Mutating a three-helix minibinder against a Cellvibrio DUF6488 family protein

The binder covers a long, mostly hydrophobic helix at the target's N-terminus, along with a neighbouring face of strands edged by polar loops.

Target sequence: MKNPIFALLFGLLSGVTSVIAHEGHDHSYITETSAVDVAKNYSIQLTSTKGEFEVDSLPESWREVSTKNAKLHENGDGYYIVAVENAKEQKTLYVLMTSNGDVYGANFTGEFAILKR

Starting binder: SEDDRIVAAVEREIRAMVAATRTREEVLGLASYLARQGSELSKATDNRKLVIRLYEVAFLLYLEGWRRNA

Predicted structure:
Amino acid sequence: MKNPIFALLFGLLSGVTSVIAHEGHDHSYITETSAVDVAKNYSIQLTSTKGEFEVDSLPESWREVSTKNAKLHENGDGYYIVAVENAKEQKTLYVLMTSNGDVYGANFTGEFAILKR
Amino acid sequence: SEDDRIVAAVEREIRAMVAATRTREEVLGLASYLARQGSELSKATDNRKLVIRLYEVAFLLYLEGWRRNA
């Protein structure tokens, strides 16, 4: 039986520095409208697919959210936070993403400790 | 516990990799690598704190790489 956390450690110890340089990167922004759409789509995804962050699932009512329910909460240097509101659940999901639209966090408070460093 | 010791070792190795980066390309490459590891780990474990930690380190590296070219 393999422990997946031990497998991660083994991979790290096996000298992964060569993989660091092969990833493509850009400094581009998605638009604020696109960021809102990304967050809305992420909230809908959580109704059927387990999330990777603090919030792992959302009730089915979240499938009905639209861009009217989502707005930019913060436009930071290299990132966006979008607030997606669901009045039926009386909750707001805050979605943290990079400026190019990759989701890196989600919670119901809008506070991401890593941003206060 | 045994899992706690393994997690601590993972965190120690990640800190060493972060400290070893020199260029923007290395910083952003490590960010991408750690995010990919977070994604893979999320499918294989219930240790959500470690998964979230991987993404947090990746995000901070992304922002650092972003700032180096700003």

Binder helices 1 and 2 lie along the target helix, while helix 3 crosses target Y79, L96, T98 and Y104. All structures and binding effects described here are computed, not measured. Each design is compared with the parent sequence, the best so far, and every mutation is in the binder.

The first design carries V10->M, A44->W and T45->W, and it is a poorer predicted binder. In helix 1, V10 rests against target L8 and L9, whereas methionine reaches I5 instead. The tryptophans, at the end of helix 2 and in the next loop, touch target P4 and I5. Added bulk here may displace helix 1, which loses other contacts too.

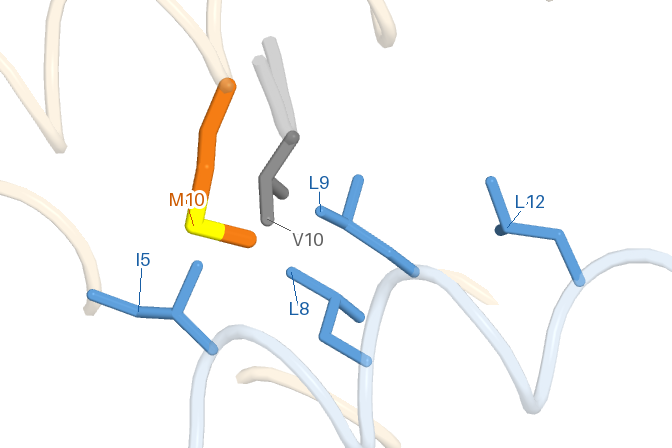
V10->M beside target I5, L8, L9 and L12, with the old side chain gray, the new one orange and target residues blue. Dashes in these pictures mark polar contacts in a single prediction; the text follows the consensus of the predictions, so the two can differ.

A31->G with A44->R leaves predicted binding about the same. Arginine keeps alanine's contact with target P4, and glycine, in helix 2, grazes target Y104 where alanine had no steady partner. Position 44 seems to have room for a flexible, charged side chain. The parent sequence stays.

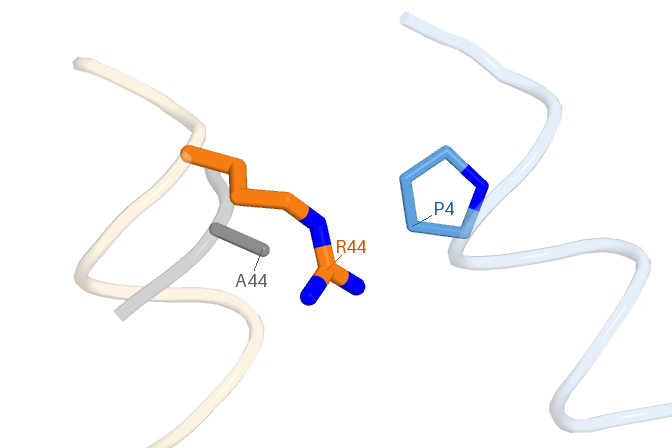
A44->R and target P4.

With A9->F, N47->L and Y55->K, predicted affinity falls sharply. Positions 9 and 47 still meet target L9 and I5, respectively. In helix 3, Y55 lies against target E52, F53 and Y104, but lysine retains only F53. Losing a ring between aromatic neighbours is a plausible cost, though it is not tested alone.

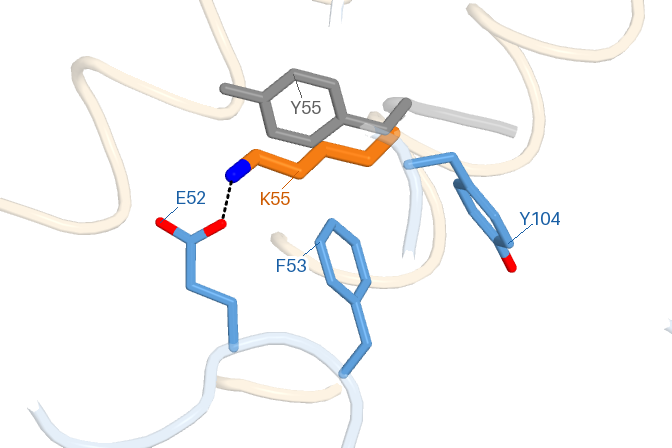
Y55->K with target E52, F53 and Y104.

L60->F and L63->R, both in helix 3, are together predicted to be harmful. Phenylalanine loses leucine's contact with target I114. Arginine stays against target Y79 and hydrogen-bonds to the backbone of D77, but leaves G78. The new bond apparently does not make up for the lost nonpolar fit.

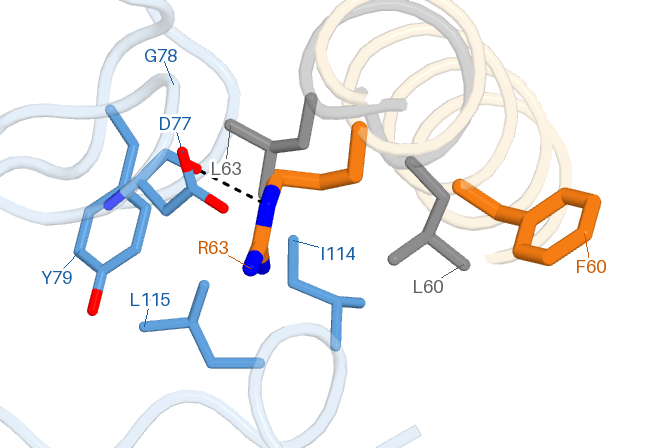
L63->R and L60->F near target D77, G78, Y79, I114 and L115.

The pair E13->R and R48->P makes no real difference in silico. R13 keeps target L12 and bonds to its backbone, while giving up L13. At the start of helix 3, proline drops arginine's contacts with target D56 and the F53 backbone, but also removes a positive charge near K50. These effects may cancel, and neither mutation is kept.

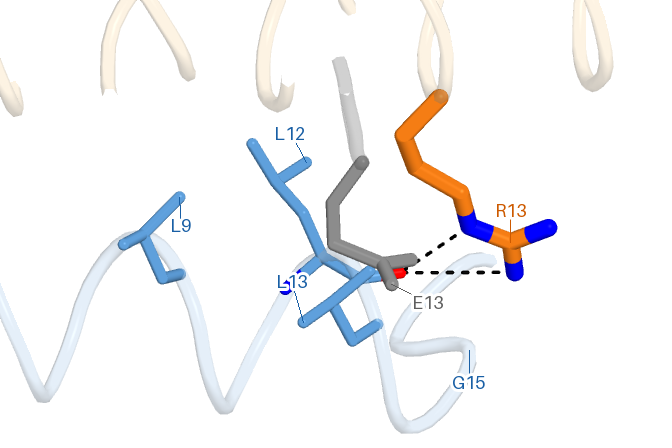
E13->R alongside target L9, L12, L13 and G15.

Predicted binding is weaker with L50->M and Y55->W. Methionine meets target I5 as leucine does. Tryptophan holds target F53 and Y104 but loses E52, so a larger ring may not fit as tyrosine does. A new salt bridge from binder E56 to target R117 does not rescue the design.

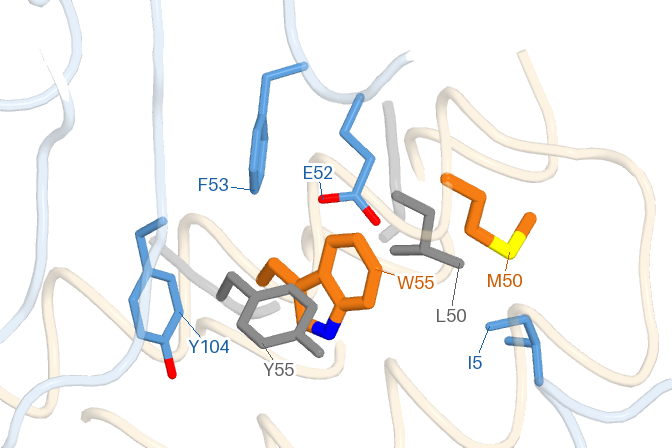
Y55->W and L50->M with target I5, E52, F53 and Y104.

The combination A35->S, R36->K and L54->A is predicted to be harmless, with no gain to carry forward. Serine stays against target Y104, K36 loses arginine's salt bridge to E23, and A54 no longer reaches L8. Hydrogen bonds from binder S42 and Y55 to target E52 appear and may compensate.

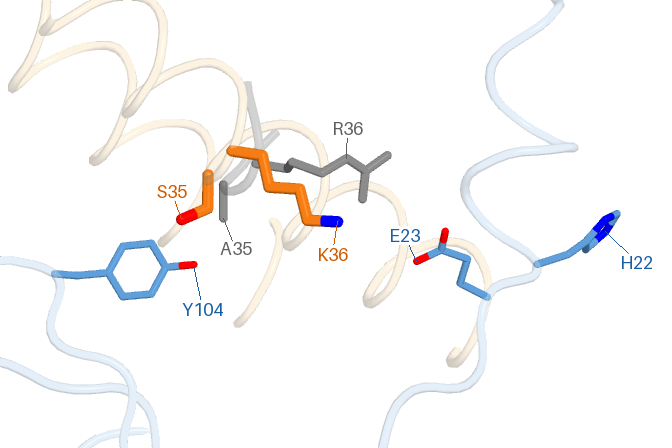
A35->S and R36->K near target H22, E23 and Y104.

A design with R24->Y, S42->D and V51->F underperforms in silico. In helix 2, Y24 makes fuller contact with target H27, and D42 trades contact with E52 for a salt bridge to K50. In helix 3, F51 settles against target E52 and F53. These local gains do not explain the result, although binder V10 does lose target L8.

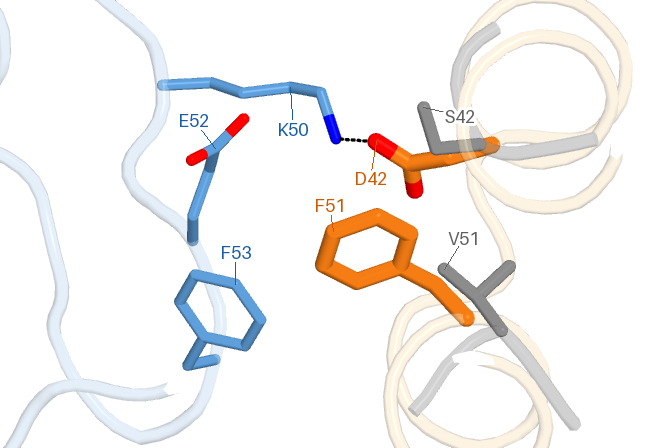
V51->F and S42->D by target K50, E52 and F53.

Predicted affinity also falls with E26->Y, L28->S and N47->L. Early in helix 2, E26 lies against target I20, whereas tyrosine only brushes V16, and S28 loses leucine's faint contact with H25. In the loop, L47 lets go of target I5. The reduced coverage may account for the decline.

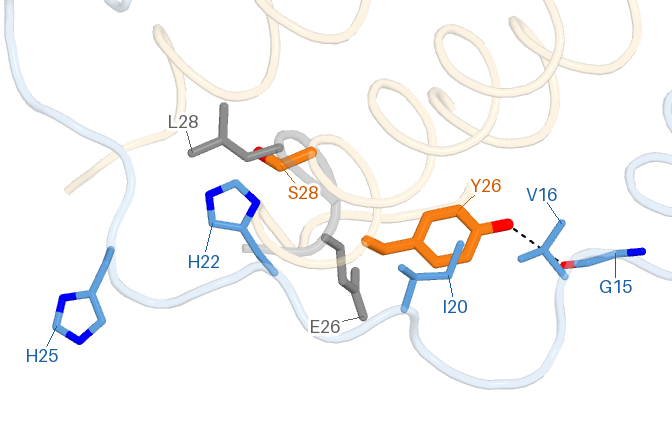
E26->Y and L28->S with target G15, V16, I20, H22 and H25.

Y33->L, Q37->R and R48->D give a much poorer predicted binder. From helix 2, Y33 spans target L12, V16 and V19, and the shorter leucine misses V19. R37 moves from target L8 to L12. D48 has no steady partner, but neither did proline in a design that held level. That points toward the helix 2 mutations, or toward aspartate's charge near the target's acidic loop.

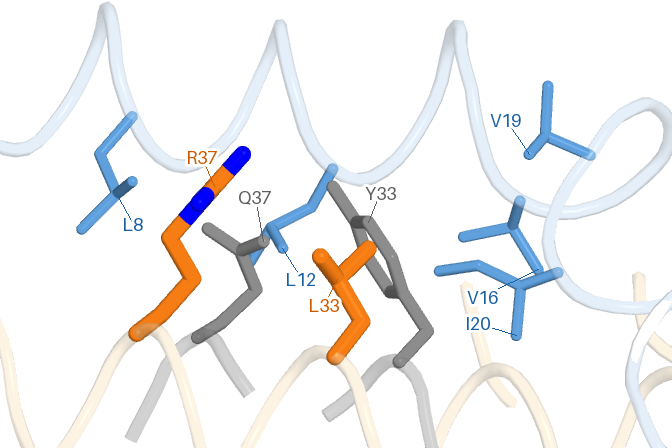
Y33->L and Q37->R against target L8, L12, V16, V19 and I20.

Together, G29->V, R36->K and W66->Y weaken predicted binding. Valine adds contact with target V19 and E23, while K36 again loses the E23 salt bridge, a loss tolerated earlier. Near the end of helix 3, tyrosine keeps target Y29 and G78 but gives up tryptophan's contacts with H27 and S99 and its hydrogen bond to D77. Valine may crowd the target helix, but the mutations cannot be separated.

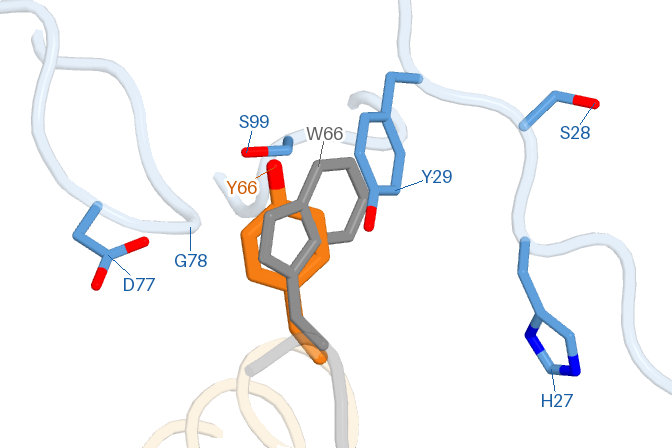
W66->Y among target H27, S28, Y29, D77, G78 and S99.

M17->I, R24->H and Y62->L make a design that underperforms badly in silico. In the parent sequence, M17 of helix 1 covers target L12 and V16, R24 skims H27, and Y62 of helix 3 rests on T98. The mutant cannot be placed reliably on the target, so there are no new contacts to explain the drop.

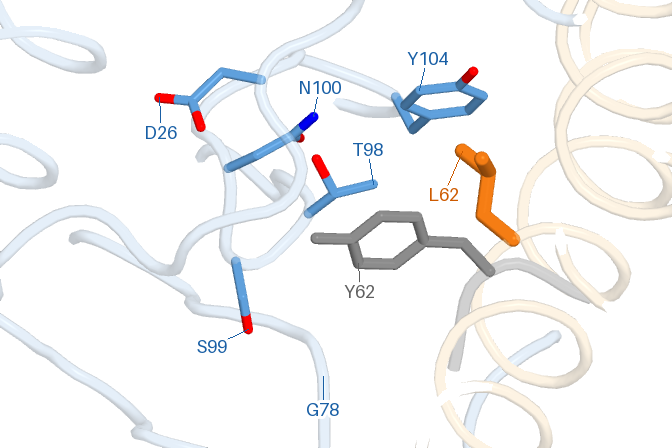
Y62->L with target D26, G78, T98, S99, N100 and Y104.

With I6->T, A31->G and W66->M, predicted binding is stronger, and this design becomes the parent sequence. In helix 1, threonine keeps target I5 but drops F6 and L9, and G31 has no steady partner. Methionine retains target H27 and Y29 without the D77 bond, while binder Y62 gains a hydrogen bond to target S99. A flexible side chain at 66 may let Y62 settle, though no mutation is isolated. Binder D3, V7 and A9 lose their target contacts, as in many weaker designs, so those contacts seem dispensable.

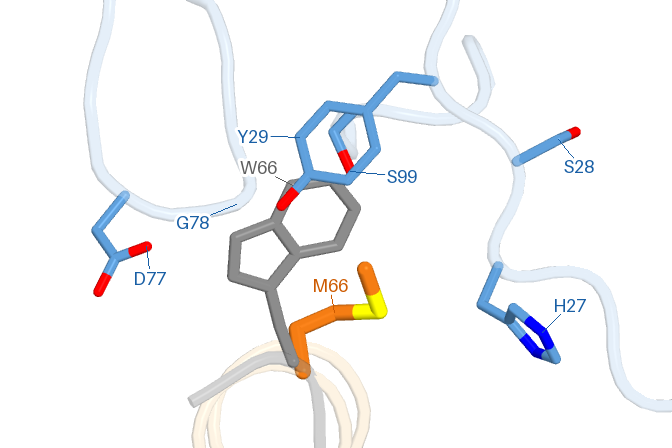
W66->M and target H27, S28, Y29, D77, G78 and S99.

Adding G38->L and I52->Q outperforms that parent sequence in silico, and both are carried forward. In helix 2, leucine lightly touches target L8 and Y104, where glycine had no steady contact. In helix 3, glutamine meets target F53 as isoleucine did. Elsewhere, binder R24 gains a hydrogen bond to target Y29 and a salt bridge to D77, while Y62 loses some hydrogen bonding. Leucine and glutamine both favor helices more than the residues they replace, which may steady the binder.

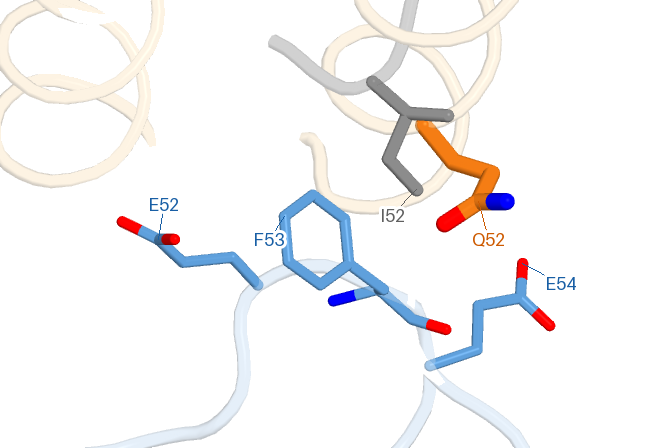
I52->Q next to target E52, F53 and E54.

Predicted affinity holds level with V10->I, E13->N and R24->K. Isoleucine adds target L8 to L9, and asparagine keeps L12 and L13. Lysine only grazes target Y29 and D77, so arginine's bonds there appear either nonessential or offset by the other mutations. The parent sequence is unchanged.

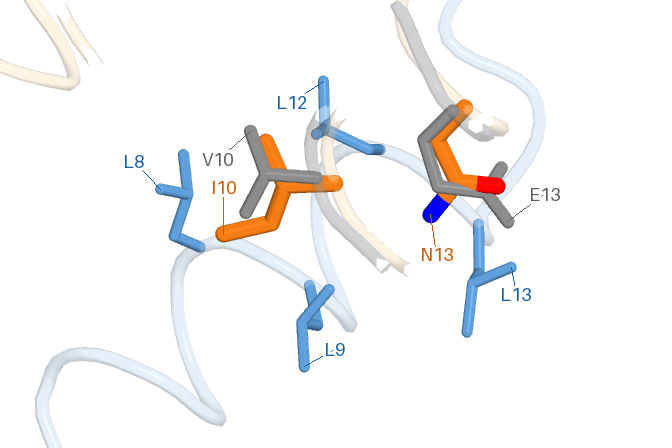
V10->I and E13->N along target L8, L9, L12 and L13.

M17->W with Y62->T is a poorer predicted binder. Tryptophan leaves target V16 and makes only glancing contact with T17 and I20. Threonine keeps target T98 and bonds to Y104, but loses tyrosine's hydrogen bonds to the G78 and S99 backbones, and the binder shifts on the target. Both designs that replace M17 and Y62 suffer, suggesting that at least one helps seat the binder.

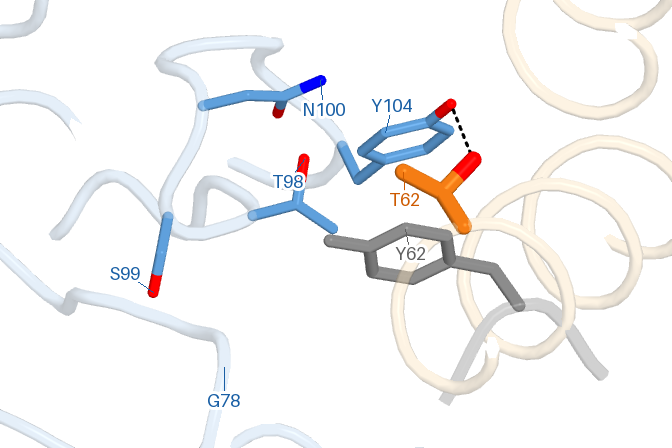
Y62->T near target G78, T98, S99, N100 and Y104.

The best design carries I6->T, A31->G, G38->L, I52->Q and W66->M. It is a far better predicted binder than the starting sequence, with a confidently modelled interface.

Final binder: SEDDRTVAAVEREIRAMVAATRTREEVLGLGSYLARQLSELSKATDNRKLVQRLYEVAFLLYLEGMRRNA

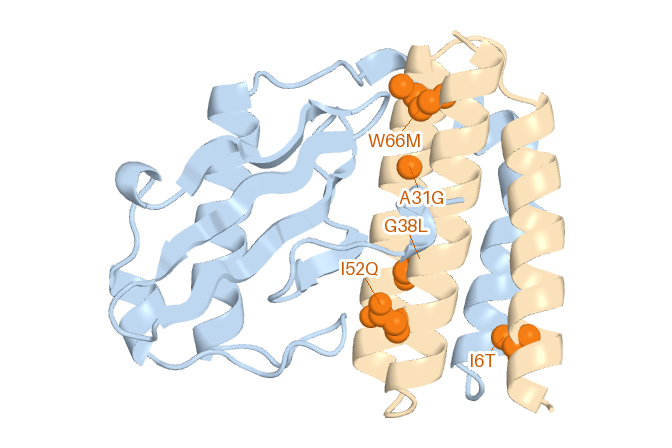
The whole final complex, with the target pale blue, the binder pale orange and side chains that differ from the start as orange spheres.

The predictions favor a binder that holds both the target helix and the strand face, although grouped mutations make single-position preferences tentative. Along the helix, they favor moderate nonpolar side chains at binder 10, 17, 41 and 50, covering target P4, I5, L9 and V16, and tyrosine at 33 reaching V19. On the strand face, they favor binder Y55 against target F53 and Y104, F59 (never varied) across Y79, L96, T98 and Y104, and Y62 bonding to the G78 and S99 backbones, with leucines at 60 and 63.

The best model also has glycine at binder 31, its backbone bonded to target Y104, with L28 and S32 against the loops around target H27 and N100. It pairs leucine at binder 38 and flexible methionine at 66 with polar residues at 6 and 52. The salt bridges from binder R24 and R36 appear negotiable. The predictions argue against replacing tyrosines 33, 55 and 62, crowding the start of the target helix with bulky residues, or trading nonpolar fit for an extra polar bond.